Researcher: The target is an archaeal protein of the glutaredoxin family, or possibly one domain of it, and the binder is an antibody Fv.

Target sequence: MLSVTIYTKKECHLCLIAKEELEIIRREFHFTLEEVDIEKDAFAYEKFKHQIPIVEVDGEIISSGKVNGKKLKDKLKQGSQLR

Starting design: VH: EVQLVESGGGLVQPGGSLRLSCAASGFTISSAIMHWVRQAPGKGLEWVASIRPSLGLTSYADSVKGRFTISADTSKNTAYLQMNSLRAEDTAVYYCARLEYDPNTFGYGFAYWGQGTLVTVSS VL: DIQMTQSPSSLSASVGDRVTITCRASQSVTWGLAWYQQKPGKAPKLLIYSAKRLASGVPSRFSGSRSGTDFTLTISSLQPEDFATYYCQQTLSSRFTFGQGTKVEIK

Computed backbone of the complex, before any changes:
């Protein structure tokens, strides 16, 4: 089962939109979903604060600033994660 | 060629102080994240401290907080570890290392290490 | 701090064996996991970063994997130069904790 990770911060409207889109996709595909708050680590925050939300599938960053639904679904189909 | 050379290790009494240096070449430390990792004789690796010199960001292991200070002099391309109030349990080989960043993943690794410098804290 | 627990502490193996070392994180580190090889008297050498990515110059017999908070380093066919101590390290947070190490010895 593929692992999807979203990197976010508090008070991030794009992050809320991205999380909602991931839950919609999760209705069709089976994957684990993790959320990481980059504000809990100052080094991560300073590095990535302008790129969030970051979406990572199975250890590879596939999008920043938004969810790339097509690319995510393509990765999930290749991994046979369809529900 | 990336190189890291530690120096400043030696024998010191408990309660004493010592300053370690990590001279870097082949890259600019102002754009890096630098680390100190120690290894007591016959024991495993223990992360000690980290610095991102361009931002003045630092982080310390609980075992050294308040006693050790990591710093950098970007004009000398050198990181430092000031060790105060030394204890017997601080006896170790001290390595400096550089974090390597891969833009295709969120993860990191310490790809470059120095040779280490031995610190012995003994009466 | 995130605790990293390695298993086993040591193992004996022969050249050509498949060797598996595991590392468990006390909480999720996502893909922020590195593996190092260390030989006596030498600095650690990075083998794997981001749980599964080979560092530059590392032979393909080394591989890494993740299942939740469990991570595995595998050597598909052990070579004489692979007898060493292996460490995992979480790299998600700036507190970079290491596992206690796994010594791989000649059987």
């Amino acid at each position: 089962m593929l692992s999807v990770t979203i990197y976010t911060k508090k008070e991030c409207h794009l992050c809320l939109i991205a999380k909602e889109e991931l839950e919609i996709i999760r209705r069709e595909f089976h994957f684990t979903l993790e959320e990481v708050d980059i504000e809990k680590d100052a080094f991560a925050y300073e590095k990535f604060k302008h790129q969030i939300p970051i979406v990572e599938v199975d250890g590879e960053i596939i999008s920043s600033g938004k969810v790339n639904g097509k690319k995510l679904k393509d990765k999930l189909k290749q991994g046979s994660q369809l529900r | 060629e990336v190189q890291l050379v530690e120096s400043g290790g030696g024998l010191v009494q408990p309660g004493g102080s010592l300053r370690l240096s990590c001279a870097a070449s082949g890259f600019t430390i102002s754009s890096a994240i630098m680390h100190w990792v120690r290894q007591a004789p016959g024991k495993g690796l223990e992360w000690v401290a980290s610095i991102r010199p361009s931002l003045g960001l630092t982080s310390y292991a609980d075992s050294v907080k308040g006693r050790f200070t990591i710093s950098a002099d970007t004009s000398k391309n050198t990181a430092y570890l000031q060790m105060n109030s030394l204890r017997a349990e601080d006896t170790a080989v001290y390595y400096c290392a550089r974090l390597e960043y891969d833009p295709n993943t969120f993860g990191y690794g310490f790809a470059y290490w120095g040779q280490g410098t031995l610190v012995t804290v003994s009466s | 701090d995130i605790q990293m627990t390695q298993s086993p502490s040591s193992l004996s193996a022969s050249v050509g064996d498949r060797v598996t070392i595991t590392c468990r994180a006390s909480q999720s580190v996502t893909w922020g996991l590195a593996w190092y090889q260390q030989k006596p008297g030498k600095a650690p050498k990075l083998l794997i970063y981001s749980a599964k990515r080979l560092a530059s110059g590392v032979p393909s017999r080394f591989s890494g994997s993740r299942s939740g908070t469990d991570f595995t380093l595998t050597i598909s066919s052990l070579q004489p130069e692979d007898f060493a101590t292996y460490y995992c390290q979480q790299t998600l947070s700036s507190r970079f904790t290491f596992g206690q190490g796994t010594k791989v010895e000649i059987k």

Where does the antibody sit?

Modeller: It covers several strands, their loops and a neighbouring helix, where hydrophobic side chains mix with acidic ones. Numbering runs sequentially along each chain, not by an antibody scheme. All structures and outcomes here are predictions, with no measured affinity behind them.

Researcher: What happens with phenylalanine in place of light-chain Leu92 and threonine in place of light-chain Ser94?

Modeller: The design ranks far lower than the start. In this CDR-L3 loop, Leu92 only grazes the target, while Ser94 hydrogen-bonds to the target's Asp41 through both backbone and side chain and rests against its Phe43. The new design has no reliable pose. Added bulk may be the trouble, but neither substitution can be singled out.

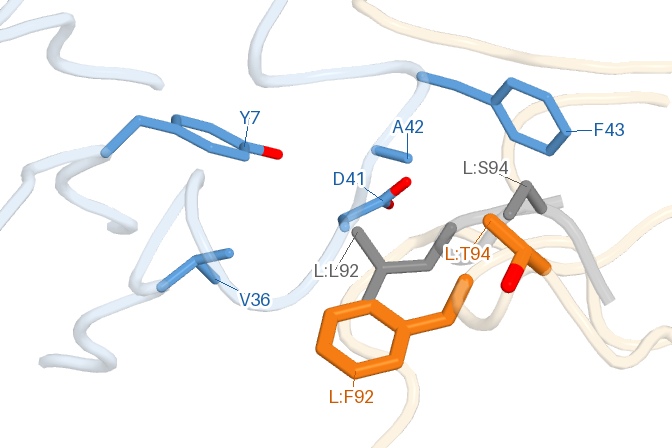
Light-chain phenylalanine in place of Leu92 and threonine in place of Ser94 near target Tyr7, Asp41 and Phe43, with old side chains gray, new ones orange and target residues blue. Only one of the repeated predictions is pictured each time, with dashes for its possible hydrogen bonds; a bond that most other predictions lack is treated as absent in the text.

Researcher: And asparagine in place of light-chain Ser94, alone?

Modeller: That is predicted to be strongly deleterious, again with no trustworthy pose. Asparagine can donate hydrogen bonds, so polarity is evidently not enough. Serine's short reach probably suits the space beside the target's Asp41.

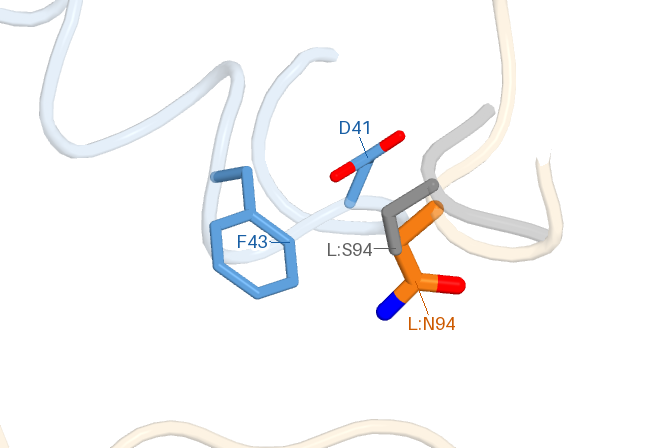
Asparagine in place of light-chain Ser94, with target Asp41 and Phe43.

Researcher: What about valine in place of heavy-chain Leu57, in CDR-H2?

Modeller: It is predicted to bind worse. Leucine lies against the target's Phe43 and Glu46, whereas the shorter valine reaches only Phe43, so the helix is probably less well covered. The salt bridge from light-chain Lys52 to target Asp58 also disappears.

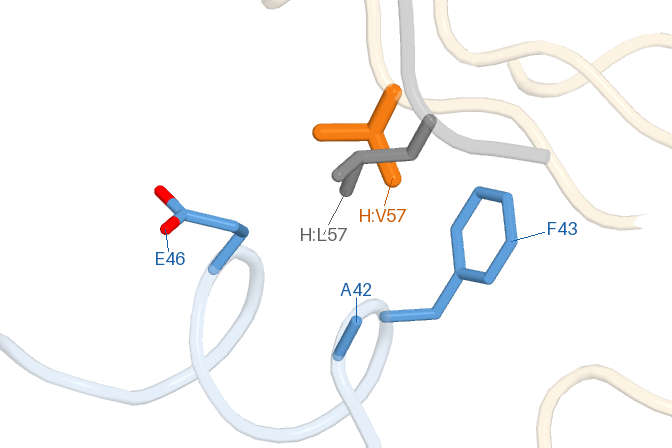
Valine in place of heavy-chain Leu57, with target Ala42, Phe43 and Glu46.

Researcher: Suppose we have asparagine in place of heavy-chain Tyr101 and proline in place of light-chain Arg53.

Modeller: The pair ranks lower, and its pose is uncertain. Tyr101, in CDR-H3, lays its ring against the target's Lys47 and Phe48, and Arg53, in CDR-L2, hydrogen-bonds to the backbone of target Gly59. Asparagine offers less packing surface and proline cannot donate a hydrogen bond, so either could be responsible.

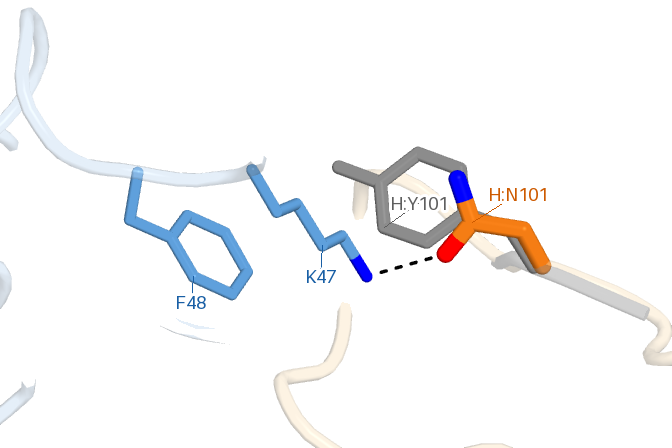
Asparagine in place of heavy-chain Tyr101, with target Lys47 and Phe48.

Researcher: How about phenylalanine in place of heavy-chain Leu57, with lysine in place of light-chain Ser94?

Modeller: These are predicted to destabilize the complex severely, leaving no dependable pose. Both original residues touch the target's Phe43, and both replacements are larger. Lysine might seem a natural partner for target Asp41, but it may be too long here. The effect of phenylalanine alone is unknown.

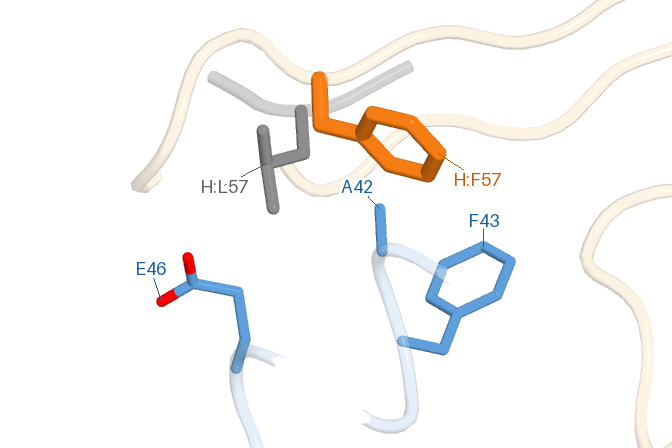
Phenylalanine in place of heavy-chain Leu57, with target Ala42, Phe43 and Glu46.

Researcher: What does methionine in place of heavy-chain Leu55 do?

Modeller: It is predicted to be neutral, so the start remains the best design so far. Either side chain at this CDR-H2 position leans on the target's Glu46. Heavy-chain Phe106 gains contact with target Ile54, and light-chain Lys52 loses its salt bridge, with no net effect.

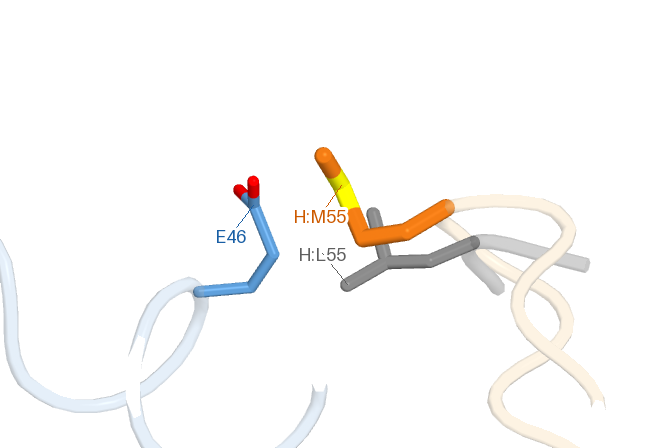
Methionine in place of heavy-chain Leu55, with target Glu46.

Researcher: And tryptophan in place of heavy-chain Ser59?

Modeller: This design ranks far lower. The serine, also in CDR-H2, just brushes the target's Phe43, and with tryptophan no convincing pose emerges. A large, rigid ring system may not fit there.

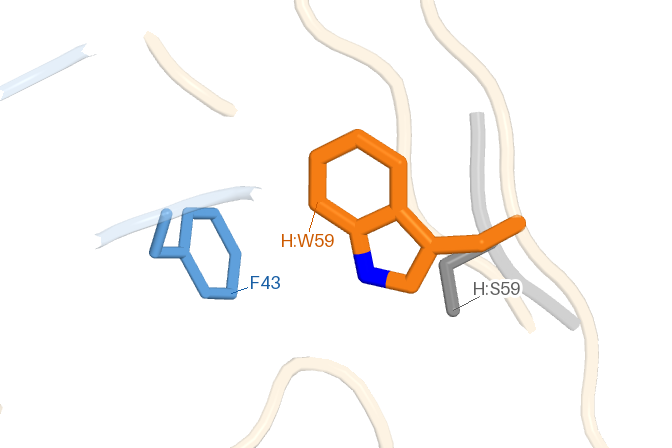
Tryptophan in place of heavy-chain Ser59, with target Phe43.

Researcher: What about glutamine in place of heavy-chain Ser59, together with valine in place of heavy-chain Phe106?

Modeller: The design ranks higher and becomes the best design so far, so both carry forward. Gln59 hardly touches the target's Phe43, much like serine. In CDR-H3, Phe106 contacts target Tyr7 and Phe48 and makes a backbone hydrogen bond to Glu56. Valine loses that bond but keeps both aromatic contacts and adds packing against target Glu56 and Ile61. Heavy-chain Arg52 slips away from Phe43, and the light-chain Lys52 salt bridge goes. A compact side chain may sit more snugly against the strands, though valine's share of the gain is not isolated.

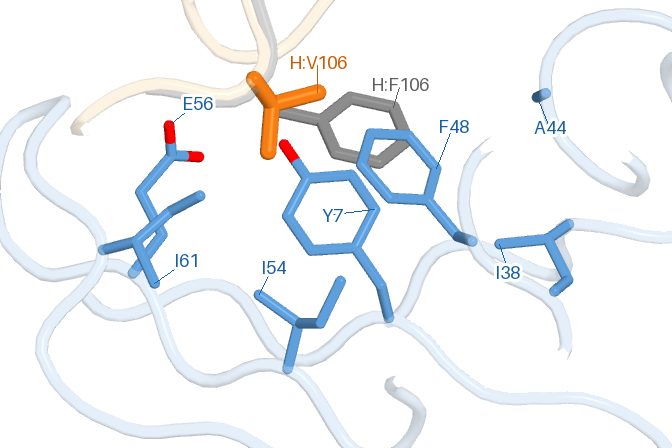
Valine in place of heavy-chain Phe106, with target residues including Tyr7, Phe48, Glu56 and Ile61.

Researcher: From there, what does arginine in place of heavy-chain Val106 do?

Modeller: It is predicted to bind far worse, and the pose cannot be trusted. Although the target's Glu56 is close, valine's other neighbours are largely hydrophobic. A long, charged side chain probably cannot settle among them.

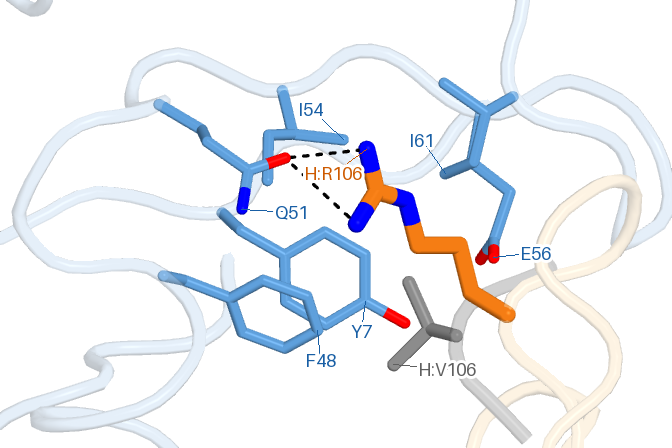
Arginine in place of heavy-chain Val106, with target residues including Tyr7, Phe48, Glu56 and Ile61.

Researcher: And glycine in place of light-chain Leu92, plus aspartate in place of light-chain Ser93?

Modeller: Together they are predicted to be deleterious. Both positions touch the target's Asp41 only lightly, before and after. Glycine gives up leucine's faint contact with target Tyr7, and light-chain Thr30 comes off target Thr5. A looser loop or repulsion between the aspartates could be the cause, but the contacts do not settle it.

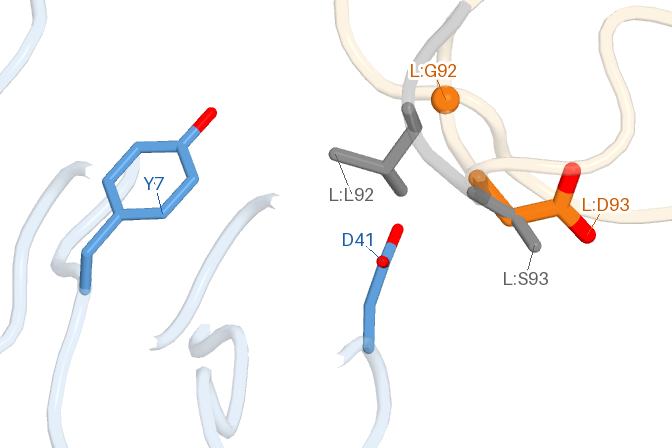
Light-chain glycine in place of Leu92 and aspartate in place of Ser93, with target Tyr7 and Asp41.

Researcher: How does leucine in place of light-chain Ser94 fare?

Modeller: It ranks lower than the best design so far. Leucine keeps the backbone hydrogen bond to the target's Asp41 and the contact with Phe43, but merely presses against Asp41 where serine's hydroxyl bonds to it. Heavy-chain Arg52 regains Phe43, which does not make up the difference. Taken with asparagine, this suggests that both small size and a hydroxyl matter here.

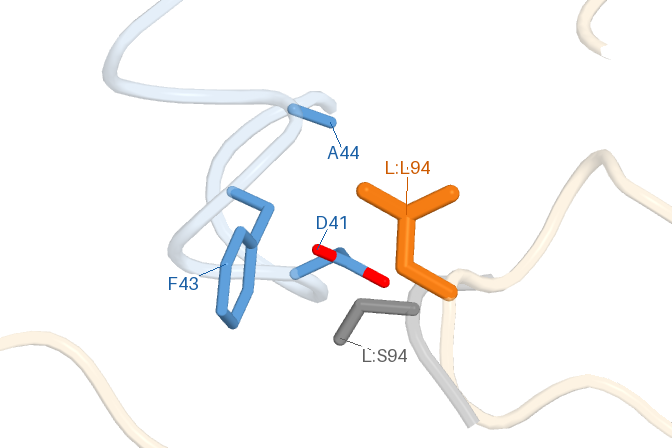
Leucine in place of light-chain Ser94, with target Asp41, Phe43 and Ala44.

Researcher: What about methionine in place of heavy-chain Arg52 and serine in place of heavy-chain Leu55?

Modeller: They are predicted to stabilize the complex, and both join the best design so far. Arg52 only skims the target helix, whereas methionine lies against its Phe43 and Glu46. Ser55 gives up most of leucine's contact with Glu46. Heavy-chain Ser50 and Gln59 now close in on Phe43, and heavy-chain Val106 forms the backbone hydrogen bond to target Glu56. CDR-H2 seems to wrap the aromatic ring better, though the credit belongs to the pair.

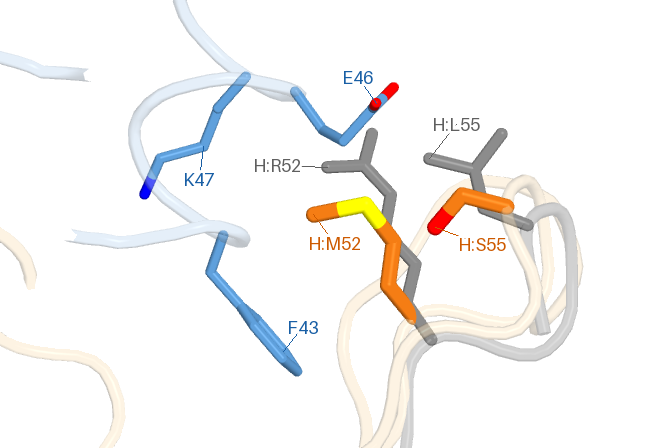
Heavy-chain methionine in place of Arg52 and serine in place of Leu55, with target Phe43, Glu46 and Lys47.

Researcher: Consider aspartate in place of heavy-chain Val106 and arginine in place of heavy-chain Tyr108.

Modeller: That design is predicted to bind worse. Asp106 loses valine's hydrophobic contacts and backbone hydrogen bond, and puts a negative charge beside the target's Glu56. Arg108 trades tyrosine's packing on target Lys47 and Phe48 for a hydrogen bond to Tyr7. Light-chain Thr30 and Lys52 lose their hydrogen bonds to target Tyr7 and the Asp58 backbone, respectively, while light-chain Trp31 gains one to target Ser3. Lost packing and charge repulsion plausibly both contribute.

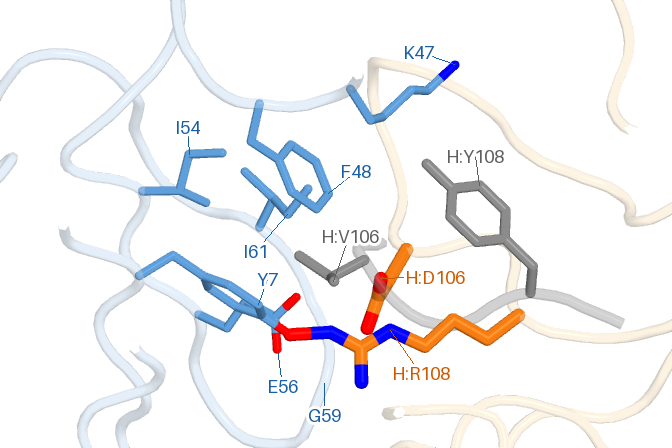
Heavy-chain aspartate in place of Val106 and arginine in place of Tyr108, with target residues including Tyr7, Lys47, Phe48 and Glu56.

Researcher: And glycine in place of heavy-chain Val106, with proline in place of light-chain Ser50?

Modeller: It ranks far lower. Glycine retains only faint contact with the target's Glu56 and Ile61, and the same Thr30 and Lys52 hydrogen bonds vanish from the light chain. Proline, like serine, scarcely meets target Gly59. Emptying valine's space is a likely cause, although proline could also distort CDR-L2.

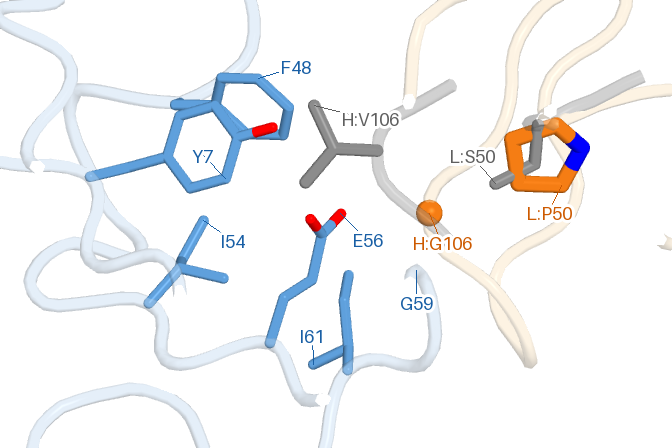
Glycine in place of heavy-chain Val106 and proline in place of light-chain Ser50, with target residues including Tyr7, Glu56, Gly59 and Ile61.

Researcher: What comes of lysine in place of heavy-chain Ile33 and glutamine in place of light-chain Leu92?

Modeller: The combination is predicted to be deleterious. Lysine, in CDR-H1, still contacts the target's Phe43, and Gln92 stays peripheral near target Tyr7 and Val36. Light-chain Thr30 loses its packing on target Thr5. These small shifts explain little, though a charge may suit Phe43 less well than isoleucine does.

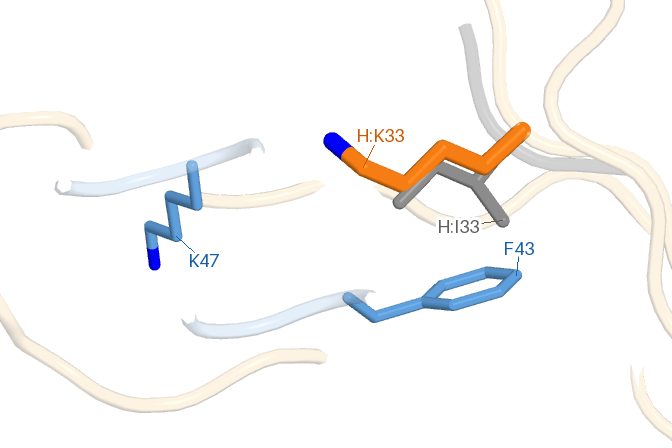
Lysine in place of heavy-chain Ile33, with target Phe43 and Lys47.

Researcher: And arginine in place of light-chain Gly32?

Modeller: This is predicted to be beneficial, and it is kept. Glycine, in CDR-L1, has no lasting target contact. Arginine forms a salt bridge with the target's Glu56 and hydrogen-bonds to its Tyr7 and Gly59 backbone. Heavy-chain Val106 adds target Ile54, light-chain Trp31 bonds to Ser3, and light-chain Lys52 exchanges its bond to the Asp58 backbone for a salt bridge. Heavy-chain Tyr108 lets go of target Lys47. Arginine probably helps by reaching the acidic side chain from a vacant spot, without displacing valine's packing.

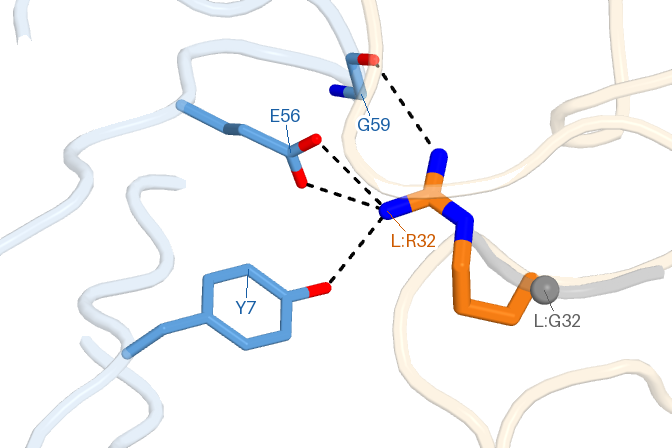
Arginine in place of light-chain Gly32, with target Tyr7, Glu56 and Gly59.

Researcher: Which design is best overall?

Modeller: That one, which ranks far higher than the start and has a confidently predicted interface. It carries heavy-chain Met52, Ser55, Gln59 and Val106, and light-chain Arg32.

Final design: VH: EVQLVESGGGLVQPGGSLRLSCAASGFTISSAIMHWVRQAPGKGLEWVASIMPSSGLTQYADSVKGRFTISADTSKNTAYLQMNSLRAEDTAVYYCARLEYDPNTVGYGFAYWGQGTLVTVSS VL: DIQMTQSPSSLSASVGDRVTITCRASQSVTWRLAWYQQKPGKAPKLLIYSAKRLASGVPSRFSGSRSGTDFTLTISSLQPEDFATYYCQQTLSSRFTFGQGTKVEIK

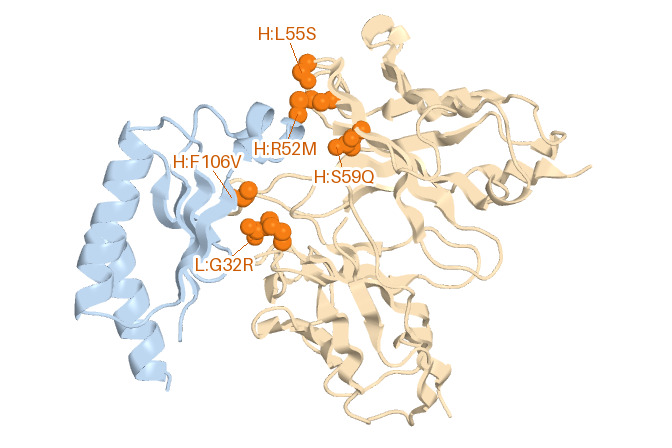
The whole final complex, with the target pale blue, the binder pale orange and side chains that differ from the start as orange spheres.

Researcher: So what does this target want from a binder?

Modeller: The predictions favor mid-sized hydrophobic side chains around the target's Phe43, as at heavy-chain Ile33, Met52 and Leu57, and a compact one at heavy-chain 106, among target Tyr7, Phe48, Ile54 and Ile61. They favor serine at light-chain 94 for target Asp41, and arginine at light-chain 32 for target Glu56. Light-chain Lys52 and Arg66 pair with target Asp58 and Glu34, though neither is varied here.

They disfavor larger side chains at light-chain 94, valine at heavy-chain 57, tryptophan at heavy-chain 59 and arginine at heavy-chain 106. Aspartate and glycine at 106 also look unfavorable, though both appear only alongside other substitutions. Positive charge is favored where it can reach an acidic group while leaving the hydrophobic contacts intact.